# Reading a nanobody interface, edit by edit

The target is a protein from Bacillales that contains a resolvase/invertase-type recombinase catalytic domain. The site of interest spans a helical surface, a loop and an adjoining strand.

Target sequence: MKAIYVRVSTEEQAIKGSSIDSQIEACVKKAGTTNVLKYADEGFSGELLERPALNRLREDARKGLITELICYDPDRLSRKLMNQLIIDDELRKKGIVLTFVNGEYADSPEGQLFFFNERSHF

The binder is a 117-residue nanobody with this starting sequence: EVQLVESGGGLVQPGRSLTLSCAASGSTLRYYKVGWYRQAPGKQRELVAAILVSYPDYADSVKGRFTISRDNAKNSIYLQMNSLRPEDTALYYCARIASKPGERTYWGQGTQVTVSS

Co-folded model of the target and the binder:
């Protein structure tokens, strides 16, 4: 089943146009269906991997419930590239496609080298 | 507790229109997948239309005739039913639909729609 993950920090919640609704809508449009699993972290920083909905998503992914994860951009998963790549590696090992509505996480030379090496182990 | 109350059902002639309403209390519908199901006598309950934020889905049998909408300020959703057919006769339920494992679906009591000459 397709899944969407959305996240806003407390600072972003105070900014017009940064609502969690906008991310949900963009992700659902990319999915092309409302038949999705929805994981949402409101009021959480992207600095750490430990978040309630992200933790549940990673658990459900390990259980084989998810075939594709859709996220607005890599920053929604984490503000740190290494954490983005950790999540991507976990998903790839389960055959889960990671799709972004906007942007890509492995855009730096360091990220490209890391991403290539991790893919060789699939 | 989330409560959903449907209204707007009735007896109508084929080809006519009807609007169903569903008002929610106890929790916002804003962030949730919400929709309309129907159950005809002797048949299983089926999804008619669902909406997540502003993105709608429809059963093939109602595409082009039915329109789902929502009003977050009124914490309500609507089903506009045009070009009604006898096959649309059913008990219509509003639902706040579970979107992950362990999440509960909440149901209304239903409103009857009867399409007959």
């Amino acid at each position: 089943m397709k899944a969407i993950y959305v996240r806003v920090s407390t600072e972003e919640q105070a900014i017009k146009g940064s609502s969690i609704d906008s991310q949900i809508e963009a992700c659902v449009k990319k999915a092309g269906t409302t038949n999705v699993l929805k994981y949402a972290d409101e009021g959480f920083s992207g600095e750490l991997l430990e978040r309630p909905a992200l933790n549940r998503l990673r658990e459900d992914a390990r259980k084989g419930l998810i075939t594709e994860l859709i996220c607005y951009d890599p920053d929604r998963l984490s503000r740190k590239l290494m954490n983005q790549l950790i999540i991507d590696d976990e998903l790839r090992k389960k055959g889960i496609v990671l799709t972004f509505v906007n942007g890509e996480y492995a855009d730096s030379p360091e990220g490209q080298l890391f991403f290539f090496n991790e893919r060789s182990h699939f | 507790e989330v409560q959903l109350v449907e209204s707007g059902g009735g007896l109508v002639q084929p080809g006519r229109s009807l609007t169903l309403s569903c008002a929610a209390s106890g929790s916002t519908l804003r962030y949730y997948k919400v929709g309309w199901y129907r159950q005809a006598p002797g048949k299983q309950r089926e999804l008619v239309a669902a909406i997540l934020v502003s993105y709608p889905d429809y059963a093939d049998s109602v595409k082009g005739r039915f329109t789902i909408s929502r009003d977050n300020a009124k914490n309500s959703i609507y089903l506009q039913m045009n070009s009604l057919r006898p096959e649309d006769t059913a008990l219509y339920y509003c639902a706040r639909i579970a979107s992950k494992p362990g999440e509960r679906t909440y149901w209304g009591q239903g409103t009857q729609v009867t399409v007959s000459s």

All structures and outcomes here are model predictions, untested by experiment. Residues are numbered sequentially along each chain, not by an antibody convention.

At the start, the binder's CDR1 loop meets target I20, D21, T34 and K38. CDR2 lies along the target's helix and loop from D21 to T34, while CDR3 reaches strand residues K38 and Y39, along with D60 and L65. Each mutant is made from, and compared with, the current lead, meaning the best design so far.

## A50->R

Q: Does A50->R represent an improvement in predicted binding?

A: No, a large regression. Binder A50, in CDR2, only grazes target T34, and with arginine there the binder cannot be placed reliably. A long, charged side chain probably lacks room beside this target loop.

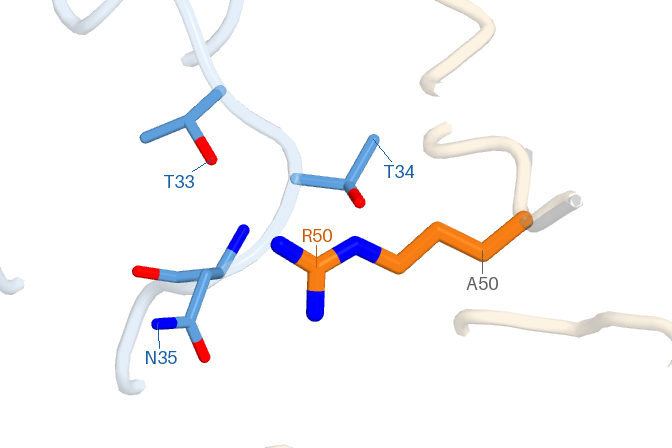
A50->R laid onto the earlier pose, with the old side chain gray, the new one orange and target T33, T34 and N35 blue. These views use one predicted model apiece and draw its polar contacts as dashes; the text counts only contacts that most of the models share.

## L52->V

Q: Is the modelled binding of the L52->V mutant stronger or weaker?

A: Weaker. In CDR2, binder L52 rests against target I24, V28 and T34. Valine keeps V28 and T34 but misses I24. Farther away, binder K100 loses target Y39, and binder P101 loses target D60. The smaller side chain may fill this largely hydrophobic patch less well.

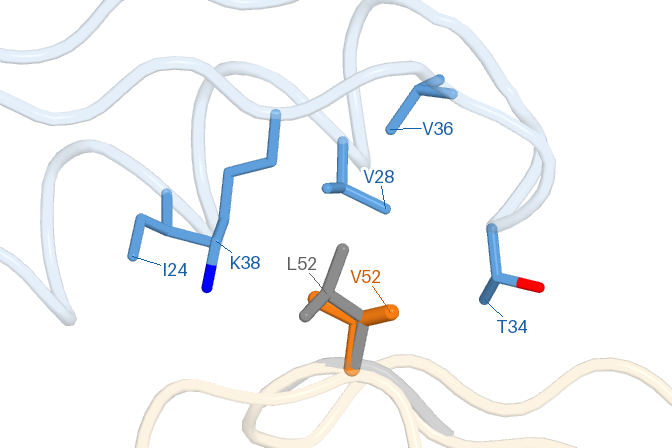
L52->V beside target I24, V28, T34, V36 and K38.

## L52->I

Q: Is L52->I expected to increase affinity for the target?

A: Yes, an increase is expected, and this mutant becomes the current lead. Like valine, isoleucine contacts target V28 and T34 and gives up I24, so the contacts alone do not explain the gain. It may fit better because it keeps leucine's bulk with different branching.

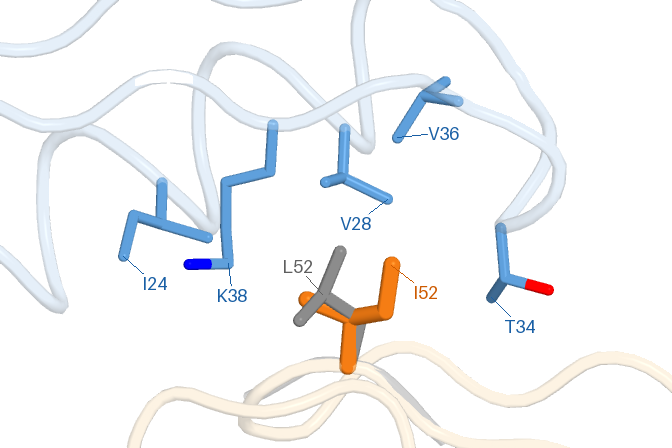
L52->I beside target I24, V28, T34, V36 and K38.

## I52->Y

Q: Does I52->Y show enhanced predicted affinity over the current lead?

A: No, greatly diminished. Isoleucine sits against target V28 and T34, whereas tyrosine leaves the binder's placement uncertain. Its ring is probably too large for a space that suits a medium-sized aliphatic group. The binder keeps I52.

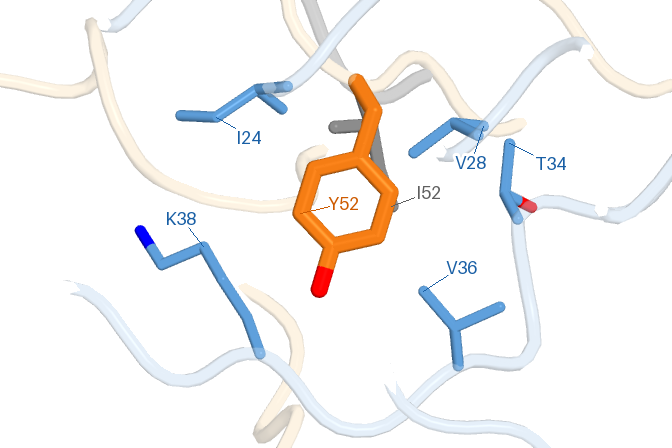
I52->Y with target I24, V28, T34, V36 and K38.

## D57->V

Q: Does D57->V confer improved recognition of the target in the model?

A: No, recognition worsens sharply. Binder D57, in CDR2, lies against target T34 and hydrogen-bonds to both its side chain and its backbone. Valine's side chain cannot make these bonds, which may be why no dependable bound arrangement emerges.

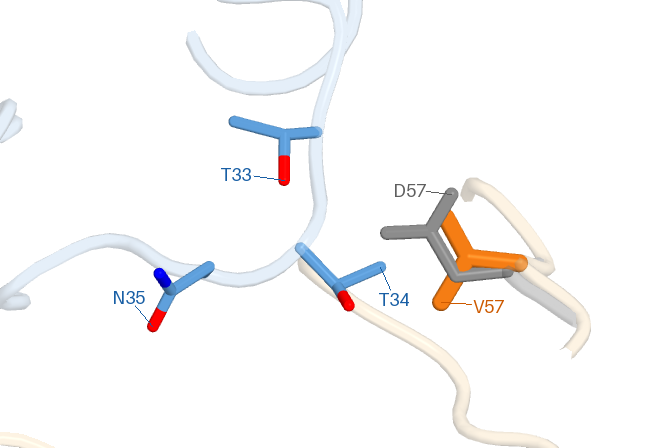
D57->V laid onto the earlier pose, near target T33, T34 and N35.

## S99->D

Q: Does the S99->D mutant represent an improvement in computed binding?

A: Yes, an improvement. Binder S99, in CDR3, forms a backbone-to-backbone hydrogen bond with target K38. Aspartate preserves it and adds packing and a salt bridge with the same lysine. Binder K100 also gains contact with target R56, while binder P101 loses target D60. The new charge pairing is the likely benefit, and D99 joins I52 in the current lead.

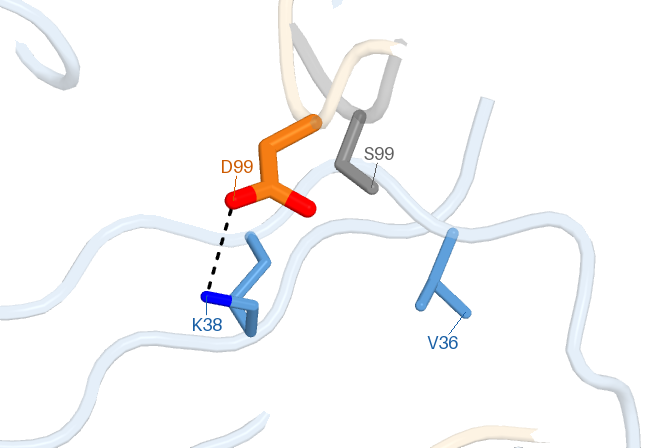
S99->D beside target V36 and K38.

## E103->Y

Q: Which word fits the predicted binding of E103->Y, stronger or weaker?

A: Weaker, by a wide margin. Binder E103, in CDR3, has no persistent target contact, and tyrosine merely brushes target R56. Binder K100 meanwhile trades its packing on R56 for a hydrogen bond to the backbone of target K38. These shifts hardly explain so large a loss, though the negative charge may help position CDR3.

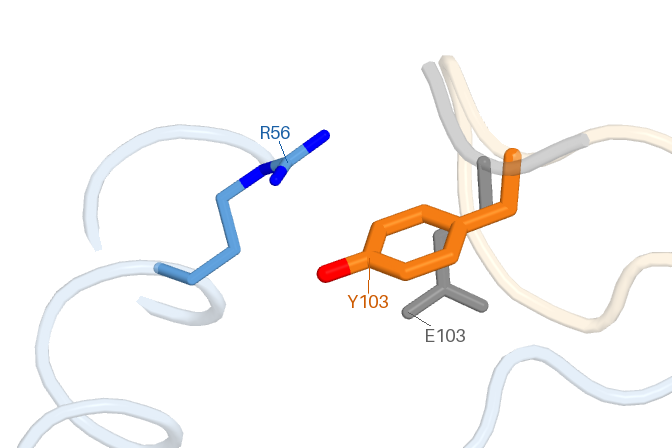
E103->Y near target R56.

## Y55->F

Q: Is Y55->F expected to raise the binder's affinity?

A: No, a large decrease is expected. Binder Y55, in CDR2, spreads across target V28, K29, G32, T33 and T34 and hydrogen-bonds to the G32 backbone. Phenylalanine lacks only the hydroxyl, yet the model finds no convincing complex. This suggests that the hydroxyl's bond anchors the ring against the loop.

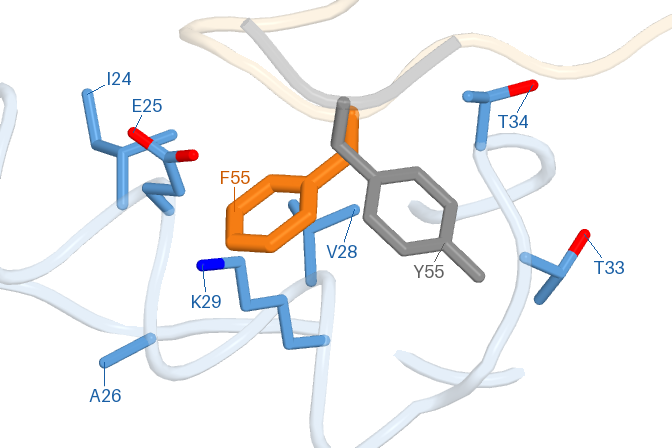
Y55->F laid onto the earlier pose, among target residues including V28, K29, T33 and T34.

## D99->N

Q: Does D99->N show enhanced computed affinity over the current lead?

A: No, much diminished. Asparagine retains the backbone bond to target K38 but loses the salt bridge and packing, and binder K100 comes away from target Y39 and R56. Since asparagine is close to aspartate in size, the comparison points to charge as the important property.

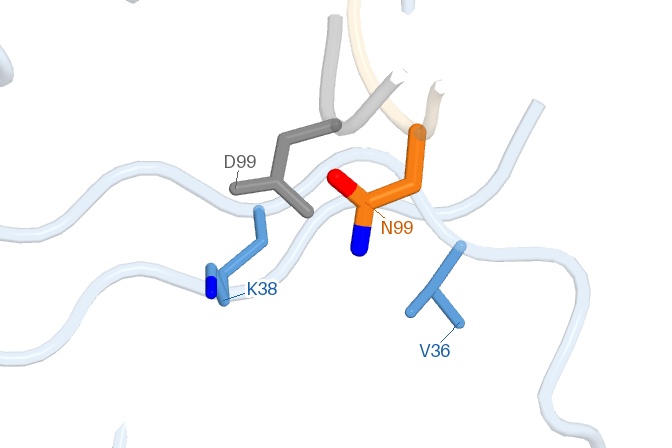
D99->N beside target V36 and K38.

## Y55->E

Q: Is Y55->E predicted to improve recognition of the target?

A: No, recognition becomes far worse, and the binding geometry is unresolved. Glutamate might in principle pair with target K29, but it offers neither tyrosine's broad ring nor a hydrogen-bond donor for the backbone of target G32. A complementary charge appears to be no substitute for those features.

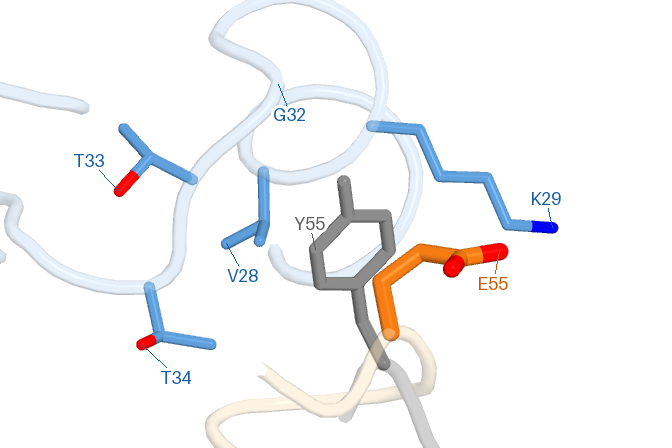
Y55->E laid onto the earlier pose, with target V28, K29, G32, T33 and T34.

## R30->G

Q: Does R30->G represent an improvement in modelled binding?

A: Yes, an improvement. Binder R30, in CDR1, forms a salt bridge with target D21, while glycine makes no lasting contact. Its neighbor Y31, however, leaves D21, settles against target I24 and A40, and gains a hydrogen bond to target E42. Glycine may let the loop adjust in a way that outweighs the lost salt bridge. G30 is carried forward with I52 and D99.

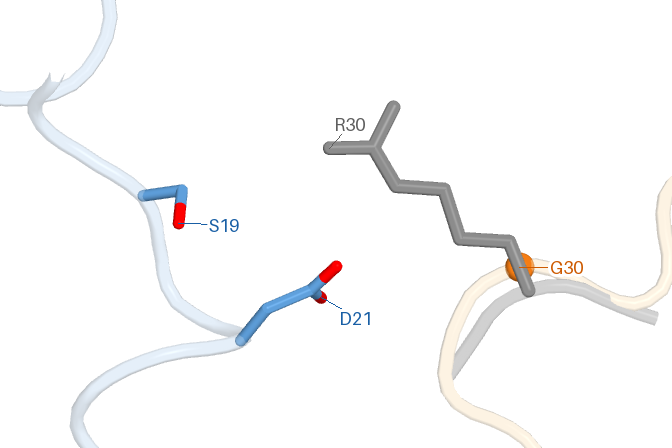
R30->G near target S19 and D21.

## V53->A

Q: Is binding predicted to be stronger or weaker with V53->A?

A: Weaker. Binder V53, in CDR2, touches D21, I24 and E25 on the target helix, but alanine reaches only E25. Binder Y31 returns toward target D21 and loses A40 and E42, including the hydrogen bond. A new backbone hydrogen bond from binder S54 to target E25 apparently does not compensate. Valine's bulk may both cover the helix and support Y31.

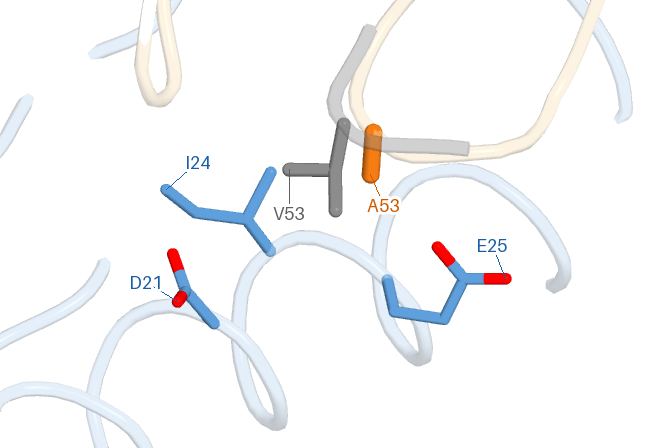
V53->A beside target D21, I24 and E25.

## D99->I

Q: Is an increase in affinity expected from D99->I?

A: No, a steep decrease is expected. Aspartate pairs with target K38 through both backbone and side chain, whereas the isoleucine mutant has no trustworthy docked structure. A branched hydrocarbon cannot form the salt bridge and may also crowd the strand.

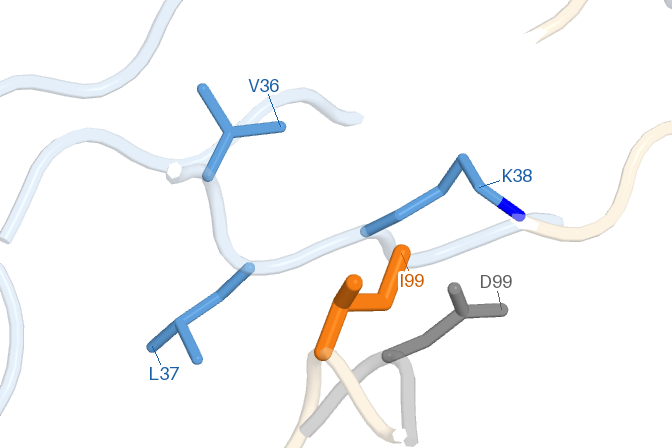
D99->I laid onto the earlier pose, beside target V36, L37 and K38.

## Y55->H

Q: Does the Y55->H mutant show enhanced predicted affinity over the current lead?

A: No, strongly diminished. Histidine keeps contact with target V28 alone, losing K29, the loop from G32 to T34 and the backbone hydrogen bond. Although aromatic and polar, it is probably too short to span the surface that tyrosine covers.

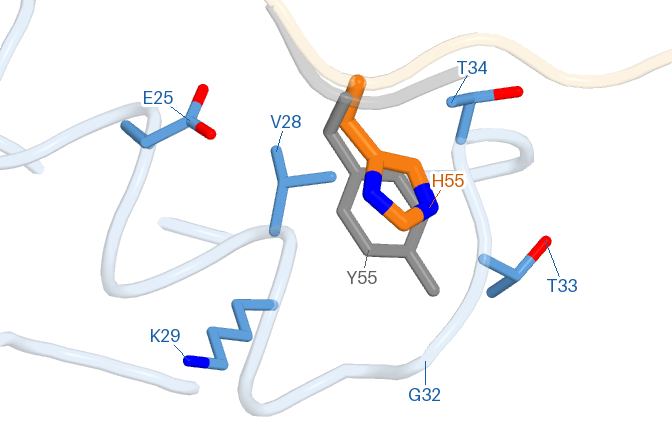
Y55->H with target E25, V28, K29, G32, T33 and T34.

## Y31->W

Q: Does Y31->W confer better recognition in the model?

A: No, recognition is essentially unaffected. In CDR1, tryptophan keeps the packing on target I24 and A40 and the backbone hydrogen bond to K38. It adds packing on target K38 but gives up I20 and E42. Binder V53 also loses target D21, and binder P101 loses target L37. Gains and losses seem to balance, and Y31 stays.

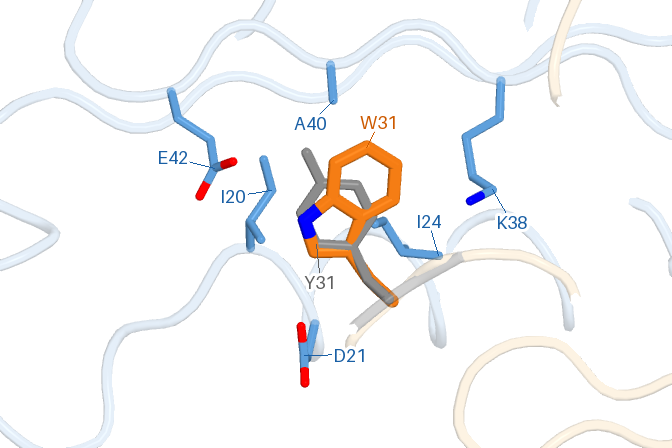
Y31->W among target I20, D21, I24, K38, A40 and E42.

## D99->E

Q: Does D99->E represent an improvement in predicted binding?

A: No, it is neither clearly better nor worse. Glutamate reproduces the backbone bond, packing and salt bridge with target K38. Binder Y31 adds packing on that lysine and binder P101 on target D60, without evident benefit. Negative charge seems to matter more here than exact length. The current lead keeps D99.

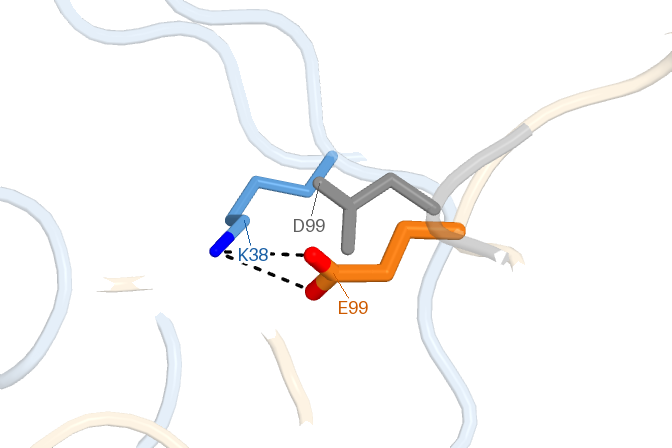
D99->E beside target K38.

## P101->G

Q: Does P101->G make computed binding stronger or weaker?

A: Weaker. Binder P101, in CDR3, nestles against target L37 and L65, and its backbone hydrogen-bonds to target R56. Glycine only skims R56, and binder K100 loses its packing there too. Proline probably supplies both a nonpolar surface and a useful restraint on the loop.

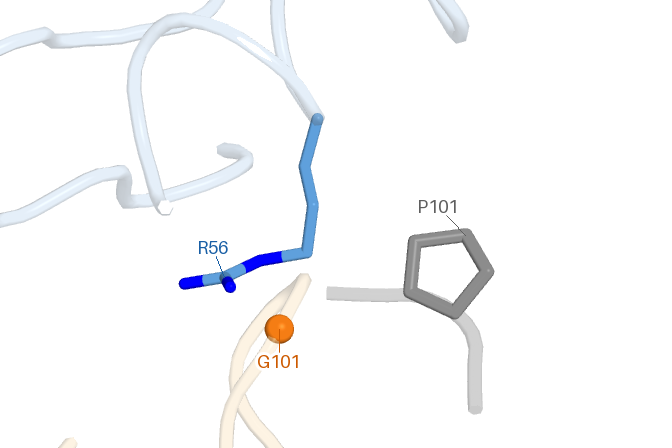
P101->G near target R56, with the old binder laid onto the new pose.

## S54->R

Q: Is S54->R expected to increase affinity?

A: No, little change is expected. Binder S54, in CDR2, hydrogen-bonds to target E25. Arginine leans against that glutamate instead, without forming a salt bridge, so placing opposite charges close together does not guarantee a gain. S54 is retained.

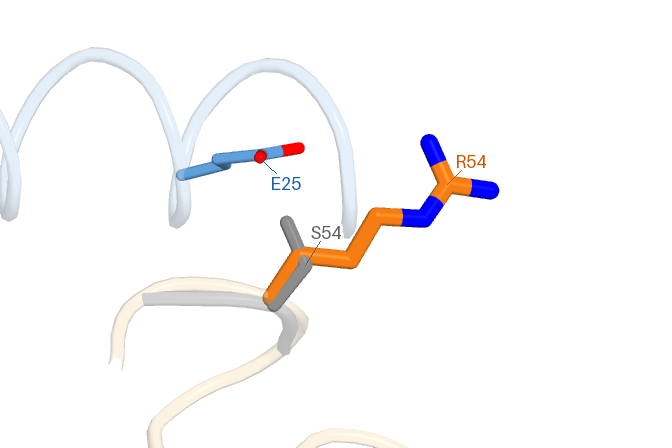
S54->R beside target E25.

## R30->G + L52->I + S99->D

The best design overall combines these three edits. It is predicted to bind far better than the starting nanobody, and its interface is modelled with confidence.

Final sequence: EVQLVESGGGLVQPGRSLTLSCAASGSTLGYYKVGWYRQAPGKQRELVAAIIVSYPDYADSVKGRFTISRDNAKNSIYLQMNSLRPEDTALYYCARIADKPGERTYWGQGTQVTVSS

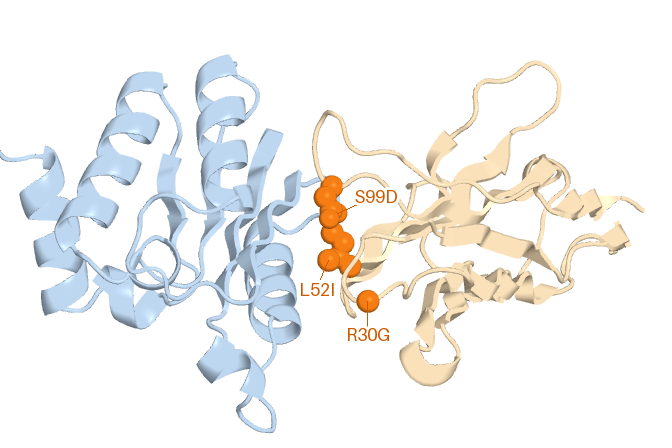
The whole final complex, with the target pale blue, the binder pale orange and the side chains that differ from the start as orange spheres.

## What this target wants from a binder

Against the target's helix and loop, the predictions favor a closely fitted CDR2. Binder position 52 does best with isoleucine against target V28 and T34, and position 53 prefers valine to alanine. Binder Y55 supplies both a ring and a hydroxyl that reaches the target G32 backbone. Binder D57 hydrogen-bonds to target T33 and T34, joined at T34 by the binder's unedited K33 from CDR1.

Along the target strand, the predictions favor aspartate or glutamate at binder position 99 to pair with target K38. Binder K100 lies against target Y39 and R56, and proline at 101 suits target L37 and L65. In CDR1, glycine is preferred to arginine at 30, next to tyrosine or tryptophan at 31. Binder position 54 accepts serine or arginine.

The predictions argue most strongly against arginine at binder position 50, tyrosine at 52 or 103, any of the tested replacements for Y55, and removing the carboxylate at 57 or 99. Shrinking the side chains at 52, 53 or 101 carries a smaller but clear predicted cost.